The target is a peptidoglycan binding-like domain-containing protein from Micromonospora, and the binder is a nanobody; residues are numbered sequentially along each chain shown.

Target sequence: MRFGIALALSASMLFAGTPAVASPISVNALSTCNNWRSYNGADVPSYGTNVSCVLRRGNTGKGVFQLQVTMNVCYDYVLAIQGVYPLTADSQFGPSTEKAFRAVQRAVGVTDDGVYGPTTREAMLHQGSNGTGCKWV
Starting nanobody: EVQLVESGGGLVQPGGSLRLSCTASGMISSINIMGWYRQAPGNQRELAATINSRGRTYYADSVKGRFTISRDKNTVYLQMNSLKPEDTAVYYCHLQAKGDGGRARVYWGQGTQVTVSS

This is the structural model for those sequences.
């Protein structure tokens, strides 16, 4: 008979725990960007040679410095509107850097969670290497 | 040279609607961001809405639910519904796009006045 079979899932869930196989790598698994490198013609925050890294409130170092410079160079209008231009490029991801960065995230149409990671990297411009303007990566 | 041409502003009563449009012309190879900023008299220019090349949108809290941004190639639209006197401002089209030599540049329209009657 064509009865709608509501498959009651007798999931015999004597749970051995379902592994999260092939899950996307979360930003929490990525290293903090501790440097920068030239990547696709732009100066991009990196962990070693890997541009898949994160920056957030509380981080320090060369990765933060390069993010601060990029925002001043490529998003000066965004920062000015928020009252944080010019941003002090002090290598410290503090309150002003977070305010500036969230505004940049909004301007480029990504979630303004204050976390620089691969999604925001792909959506924003970066300072061009050797003074060559602003570029996507 | 790239030029932005805005249209659709005007005078409207509270509760009314307007649709702004902005068309980019000239040598543009790819567009990362299109959007609308606005500036009321005596205030700083503020972001109203953006749309990126992947279709992700952002709206300022003051316009969310009433304004809708959309794009078609080199033209961006702002549908503004349920307009309030507080929406009175000059609206500036904004474009961030790859131009000459592969360098990204920011372009602004000349602005279009929206006045919600008061």
């Amino acid at each position: 008979m064509r009865f709608g079979i509501a498959l009651a899932l007798s999931a015999s869930m004597l749970f051995a725990g379902t592994p999260a196989v092939a899950s996307p790598i979360s930003v929490n698994a990525l290293s903090t960007c501790n440097n920068w490198r030239s990547y696709n013609g732009a100066d991009v925050p990196s962990y070693g040679t890997n541009v898949s890294c994160v920056l957030r409130r509380g981080n320090t170092g060369k990765g933060v410095f390069q993010l601060q410079v990029t925002m001043n160079v490529c998003y000066d209008y965004v920062l000015a509107i928020q009252g944080v231009y010019p941003l002090t490029a002090d290598s410290q991801f503090g309150p002003s850097t977070e305010k500036a960065f969230r505004a940049v995230q909004r301007a480029v149409g990504v979630t303004d969670d204050g976390v620089y990671g691969p999604t925001t990297r792909e959506a924003m411009l970066h300072q061009g290497s050797n003074g060559t303007g602003c570029k996507w990566v | 040279e790239v030029q932005l041409v805005e249209s659709g502003g005007g005078l409207v009563q509270p509760g009314g609607s307007l649709r702004l449009s902005c068309t980019a012309s000239g040598m543009i190879s790819s567009i990362n961001i299109m959007g609308w900023y606005r500036q009321a008299p005596g205030n700083q220019r503020e972001l109203a809405a953006t749309i990126n090349s992947r279709g992700r949108t952002y709206y300022a809290d003051s316009v969310k639910g009433r304004f809708t941004i959309s794009r078609d190639k080199n033209t961006v639209y702002l549908q503004m519904n349920s307009l309030k006197p507080e929406d009175t401002a000059v609206y500036y089209c904004h474009l961030q796009a790859k131009g000459d030599g592969g360098r990204a540049r920011v372009y602004w329209g000349q602005g279009t006045q929206v006045t919600v009657s008061s």

Every gain, loss or absence of change described here, like every structure, was computed and not measured.

## V106S

Replacing V106 with serine in the binder's CDR3 was predicted to be advantageous, and S106 was carried forward into the new parent. V106 had packed against the target's Y77, and S106 kept that contact. Elsewhere, R56 gained packing on the target's A123, while I33 lost its contact with V108 and T50 its packing on A107. The local contact was therefore swapped like for like. A plausible reason for the gain is that serine, smaller and more polar than valine, sits more easily beside the tyrosine.

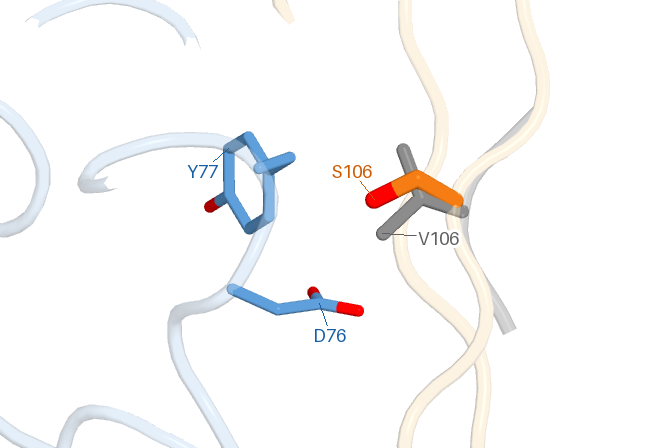
V106S beside target residues D76 and Y77, with the old side chain in gray, the new one in orange and the target in blue; the earlier binder is laid onto the mutant's pose. In every panel, a dashed line is a polar contact in that particular model; a bond that most other predictions lack is treated as absent in the text.

## I33G/S106V

This double mutant paired I33G in CDR1 with a return to valine at 106. It was predicted to be strongly damaging, and the parent was retained. In the parent, I33 only grazed the target's Y75 and Y77, while S106 packed on Y77. The mutant was not placed reliably on the target, so it has no new contacts to compare. Because V106 had been compatible with a modelled complex in the starting design, I33G probably did much of the harm, perhaps by removing a hydrophobic side chain altogether.

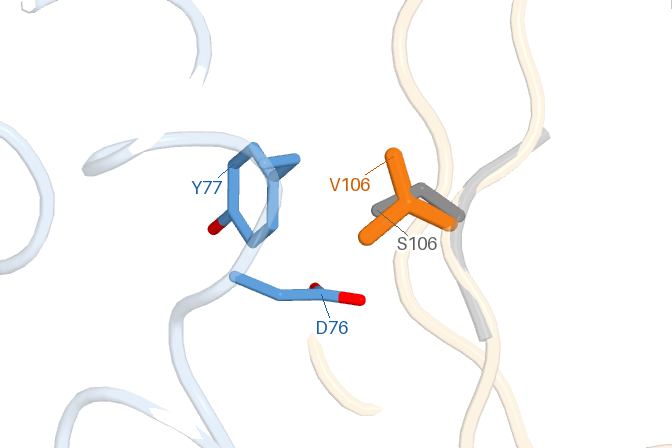
S106V beside target residues D76 and Y77, with the mutant laid onto the parent's pose.

## S106T

Threonine at position 106 was predicted to be very harmful, and S106 stayed in the parent. The serine had packed against the target's Y77; with threonine, the prediction no longer settled on a dependable arrangement. Both side chains carry a hydroxyl, so lost polarity cannot be the explanation. The extra methyl group of threonine may be poorly accommodated here, although no modelled contact shows this directly.

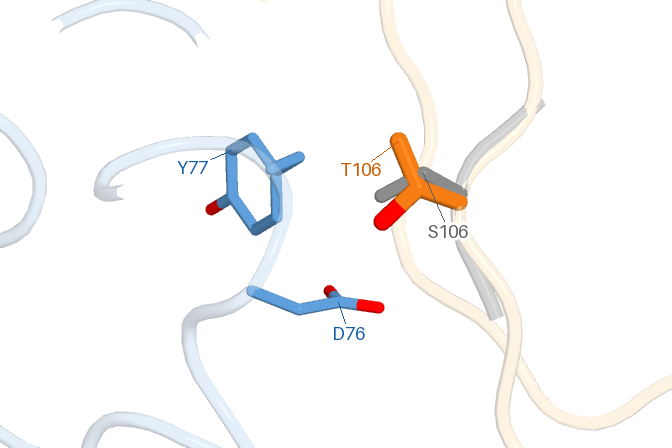
S106T beside target residues D76 and Y77, with the mutant laid onto the parent's pose.

## T50G

Glycine in place of T50, in CDR2, was predicted to diminish binding severely, and the parent was unchanged. The side chain of T50 had formed a hydrogen bond to the backbone of the target's A107. Glycine has no side chain with which to make that bond, and the mutant lacked a trustworthy pose. The simplest inference is that the interface needed the polar group at this position.

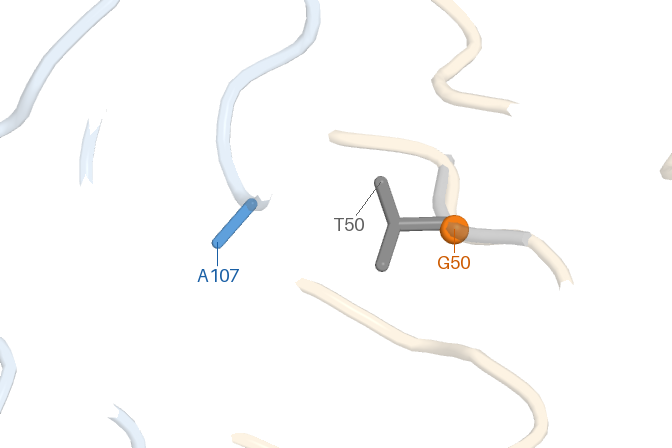
T50G beside target residue A107, with the mutant laid onto the parent's pose.

## H94Y

Tyrosine at position 94 of CDR3 was predicted to be highly damaging, so H94 was kept. The histidine had packed on the target's Y77. Tyrosine is also aromatic, yet the model could not place the mutant with confidence. Aromatic character alone was evidently not enough; the larger size of tyrosine may have been the difficulty, though the contacts cannot confirm it.

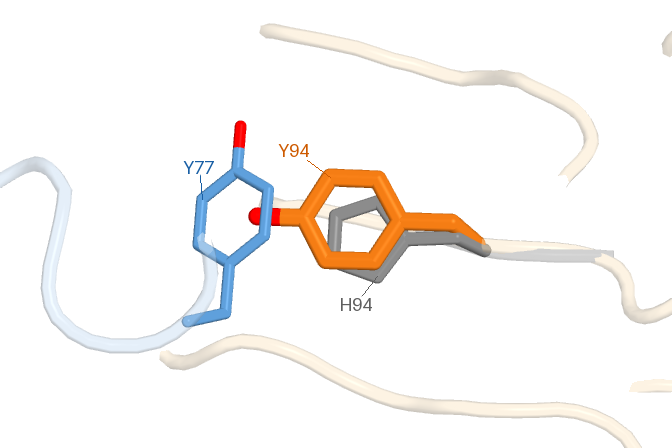
H94Y beside target residue Y77, with the mutant laid onto the parent's pose.

## Q96M/G102Q

Two CDR3 mutations, Q96M and G102Q, were together predicted to be harmful, and neither was carried forward. Q96 had used its side chain to hydrogen bond to the backbone of the target's C74 while packing on Y77. M96 kept the Y77 contact and added L125, but the hydrogen bond was gone. At 102, a marginal contact with G133 became an equally marginal one with T132. R103 gained packing on G133, and R56 lost A123. Methionine's nonpolar side chain cannot replace the polar contact of glutamine, which may account for part of the loss; the separate effect of G102Q is unknown.

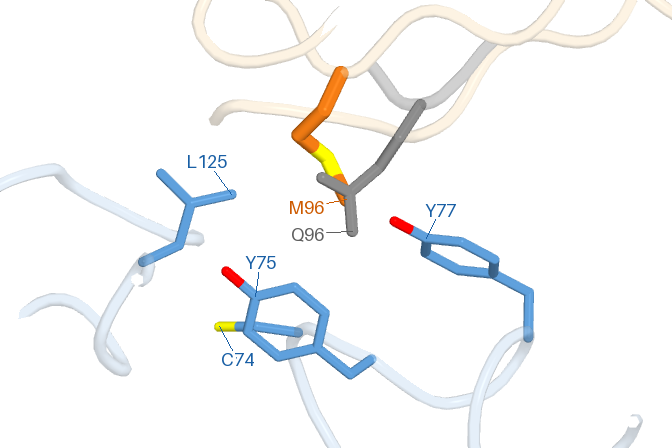
Q96M beside target residues C74, Y75, Y77 and L125.

## A104P

Proline in place of A104, in CDR3, was predicted to boost binding by a large margin, and P104 joined S106 in the new parent. A104 had made only slight contact with the target's C134, whereas P104 packed on both C74 and C134. Two hydrogen bonds also appeared elsewhere: one from the T50 side chain to the backbone of R106, and one between the backbones of G102 and C134. Proline's larger nonpolar surface probably contributed through the added packing.

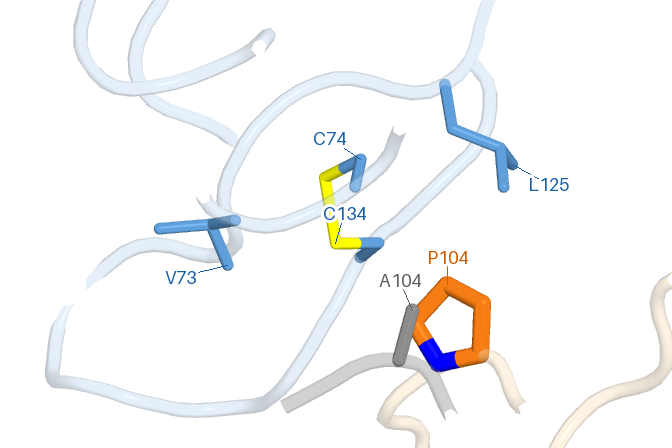
A104P beside target residues V73, C74, L125 and C134.

## R54D

Exchanging R54 in CDR2 for aspartate was predicted to be severely harmful, and the arginine remained. Its side chain had formed a hydrogen bond to the backbone of the target's E122 and packed on W136. Aspartate is shorter and reverses the charge, and no credible pose was obtained for the mutant. An acidic group near E122, itself acidic, would be expected to be unfavorable, which offers a reasonable explanation alongside the lost reach.

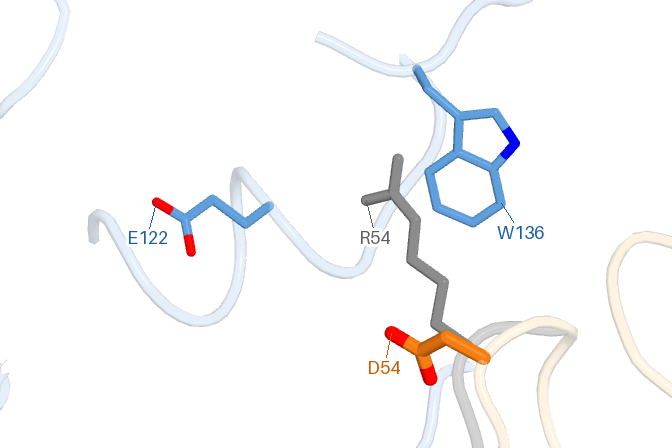
R54D beside target residues E122 and W136, with the mutant laid onto the parent's pose.

## R56K/P104A

This mutant combined R56K in CDR2 with the reversal of proline to alanine at 104. The pair was predicted to be profoundly damaging, and the parent kept R56 and P104. R56 had packed on the target's G109, V110 and A123, and P104 on C74 and C134. Neither set of contacts could be assigned in the mutant, whose placement was uncertain. Since A104 had previously supported a modelled complex, R56K probably added to the damage. Lysine retains the positive charge, so charge alone does not appear to satisfy this position.

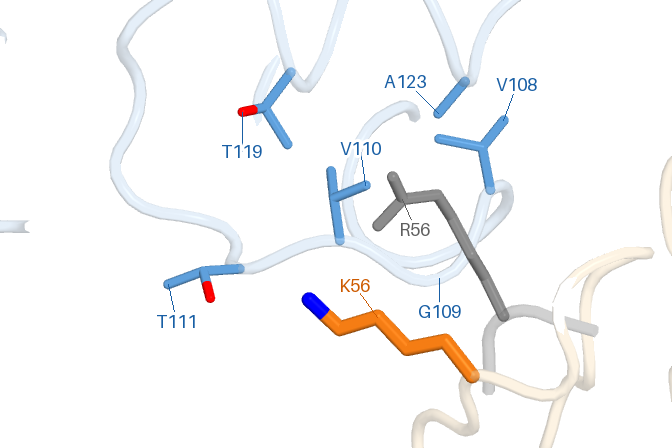
R56K beside target residues V108, G109, V110, T111, T119 and A123.

## Q96Y/R103I

Q96Y and R103I, both in CDR3, were jointly predicted to diminish binding greatly, and the parent stood. Q96 had contributed its side-chain hydrogen bond to the backbone of C74 and its packing on Y77, while R103 lay only at the edge of V73 and G133. The mutant yielded no reliable pose. Tyrosine is bulkier than glutamine and may not fit in its place, but R103I also removed a positive charge, and the two effects cannot be separated.

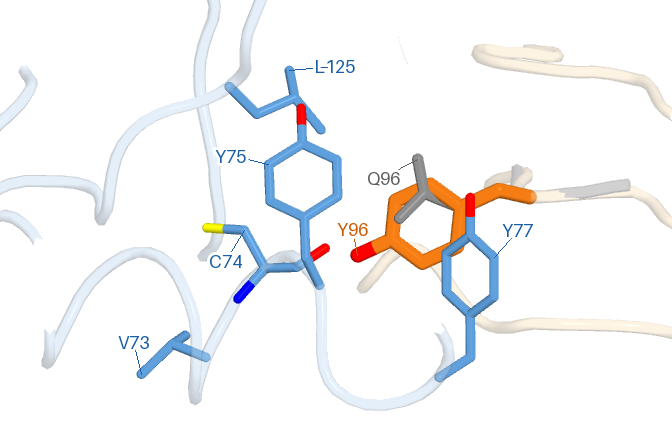
Q96Y beside target residues V73, C74, Y75, Y77 and L125, with the mutant laid onto the parent's pose.

## S53G/S106Y

The combination of S53G in CDR2 and S106Y in CDR3 was predicted to be tolerated, with essentially no net change, and the parent was not replaced. Position 53 stayed at the margin of the target's W136 either way. Y106 kept the packing on Y77 and added a side-chain hydrogen bond to the backbone of C74. N32 and N52 also gained contacts, but R56 lost V110 and Q96 lost its packing on Y77. These gains and losses may have offset one another.

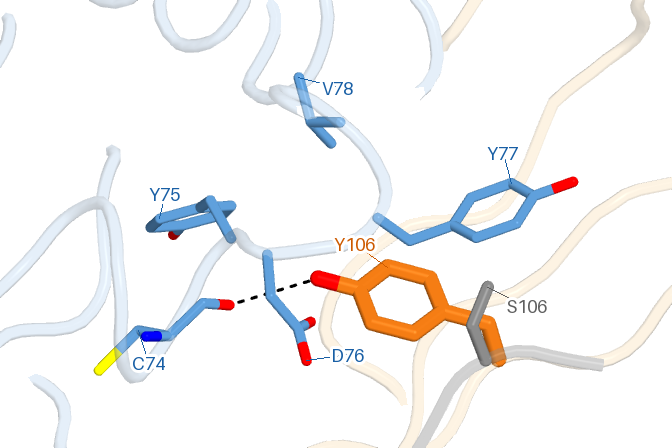
S106Y beside target residues C74, Y75, D76, Y77 and V78.

## Q96F/G102Y

Together, the CDR3 mutations Q96F and G102Y were predicted to be very damaging, and neither entered the parent. F96 packed on the target's C74, Y77 and L125, a broader contact than Q96 had made, but it lost the hydrogen bond to the backbone of C74. Y102 touched G131, T132 and G133 only lightly, and the backbone hydrogen bond between G102 and C134 disappeared. T50 and N52 each lost a hydrogen bond as well. The added aromatic surface apparently did not compensate for the lost polar contacts, although the share due to each mutation is unresolved.

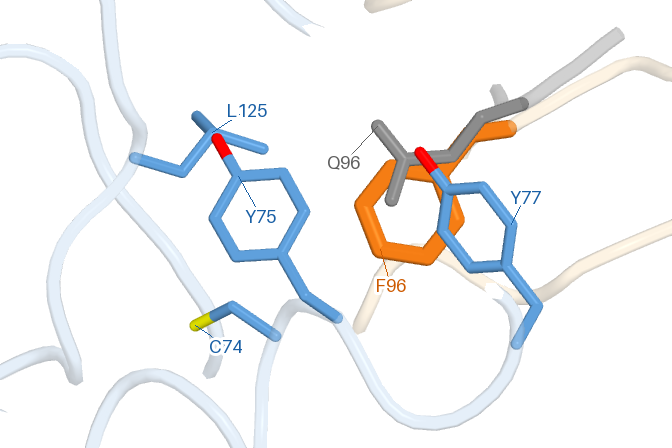
Q96F beside target residues C74, Y75, Y77 and L125.

## A97L

Leucine at position 97 of CDR3 was predicted to be harmless but not helpful, and A97 was retained. Neither side chain made a steady contact with the target. Around it, K98 gained packing on L125 and W136, and R103 on V73, while R56 lost A123 and the backbone hydrogen bond between G102 and C134 was lost. With no direct contact at 97, its larger hydrophobic side chain had little opportunity to contribute; the mixed changes elsewhere do not point to a clear cause.

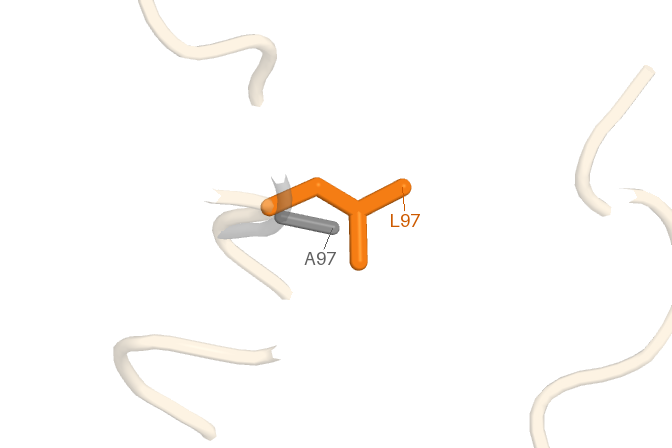
A97L, with no target residue close enough to be drawn.

## N32Y/K98Q

N32Y in CDR1 and K98Q in CDR3 were together predicted to be helpful, and both were carried forward, joining S106 and P104. N32 had only skimmed the target's L125 and W136, whereas Y32 packed on both. Position 98 had no steady contact before or after the change. The improvement is therefore most easily linked to the larger aromatic surface of tyrosine, which suits a leucine and a tryptophan. Even so, the mutations were not tested apart, and a contribution from K98Q cannot be excluded.

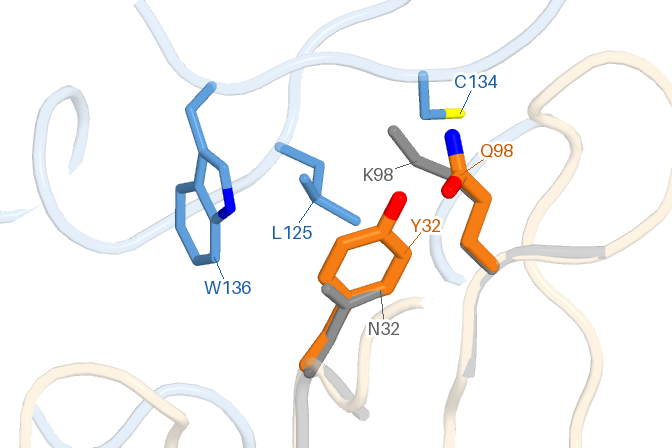
N32Y and K98Q beside target residues L125, C134 and W136.

## Y32I/T50M

Y32I and T50M, in CDR1 and CDR2, were jointly predicted to be damaging, and the parent kept Y32 and T50. I32 still packed on the target's L125 and W136. M50, however, packed on V108 in place of A107 and lost the side-chain hydrogen bonds to the backbones of R106 and A107. Nearby, L47 lost R106, I33 lost A107 and N52 lost its hydrogen bond to V108, while Y58 gained G109. Methionine's inability to replace threonine's hydrogen bonds is a likely factor, but Y32I may also have contributed.

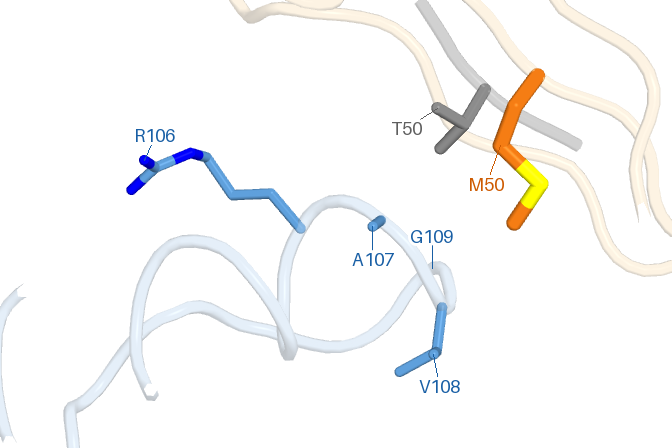
T50M beside target residues R106, A107, V108 and G109.

## Y32G/S106I

This mutant joined Y32G in CDR1 to S106I in CDR3, and the pair was predicted to be extremely harmful. Neither mutation was kept. Y32 had packed on the target's L125 and W136, and S106 on Y77; the mutant could not be positioned convincingly. Glycine removes the whole aromatic side chain, while isoleucine puts a bulkier, nonpolar group where serine had been. Either change could have been responsible.

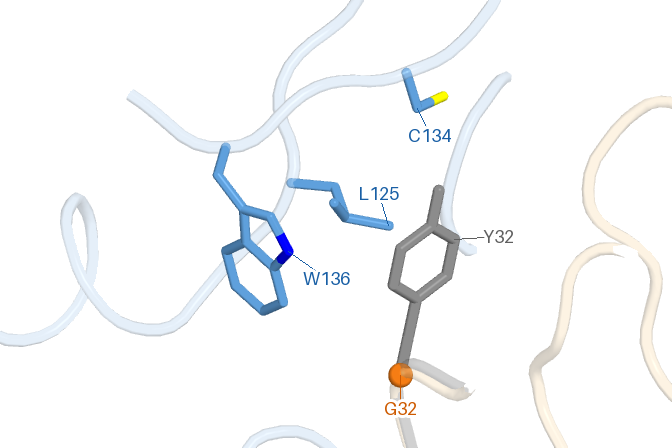
Y32G beside target residues L125, C134 and W136, with the mutant laid onto the parent's pose.

## T57F

Phenylalanine in place of T57, in CDR2, was predicted to be neutral, and the parent remained as it was. Both side chains made only a faint contact with the target's G109. The added aromatic bulk gained no packing there, probably because glycine offers no side chain to pack against.

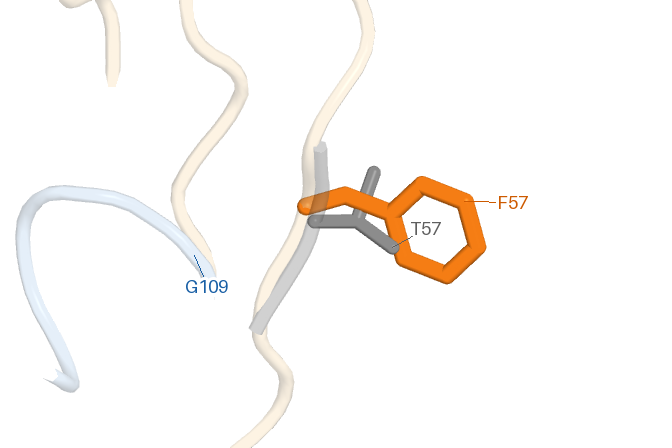
T57F beside target residue G109.

The best design overall was the parent carrying V106S, A104P, N32Y and K98Q, predicted to be a much stronger binder than the starting nanobody.

Final nanobody: EVQLVESGGGLVQPGGSLRLSCTASGMISSIYIMGWYRQAPGNQRELAATINSRGRTYYADSVKGRFTISRDKNTVYLQMNSLKPEDTAVYYCHLQAQGDGGRPRSYWGQGTQVTVSS

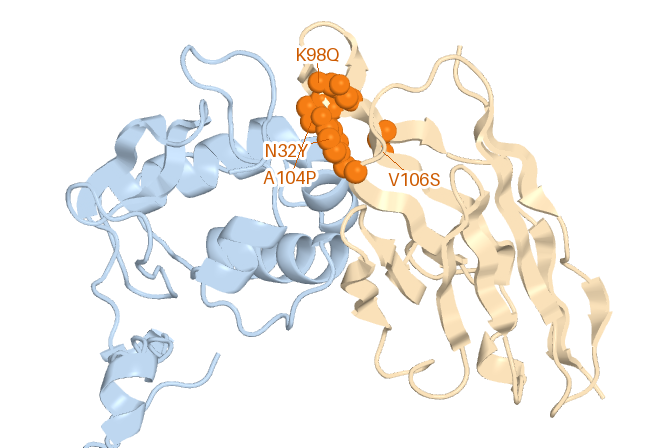
The whole final complex, with the target in pale blue, the binder in pale orange and the side chains that differ from the start as orange spheres.

## What this target wants from a binder

The predictions favor a nanobody that combines packing on the target's exposed aromatic and nonpolar residues with side-chain hydrogen bonds to its backbone. At 32, an aromatic residue that can cover L125 and W136 is favored, though the supporting gain came with K98Q. At 104, proline has the clearest support, packing on C134.

Position 50 calls for a small side chain able to hydrogen bond to the backbone of R106 and A107: glycine failed alone, and methionine fared poorly alongside Y32I. Glutamine at 96 serves the C74 backbone and Y77 together. Its methionine, tyrosine and phenylalanine replacements all scored worse, but always with a second mutation. Arginine is favored at 54, where aspartate was strongly disfavored, and probably at 56, where lysine was tested only with P104A.

Beside Y77, histidine is preferred to tyrosine at 94, and serine is the best supported choice at 106. Threonine was harmful there on its own, valine was weaker, and isoleucine failed in a pair, yet tyrosine was tolerated with S53G. Size alone therefore does not settle what fits. I33 is best left hydrophobic, and G102 unchanged, though the evidence for both comes from paired mutations.

What to avoid is trading a backbone hydrogen bond for extra greasy surface, or adding bulk where the target offers little to pack against, as at 57 and 97.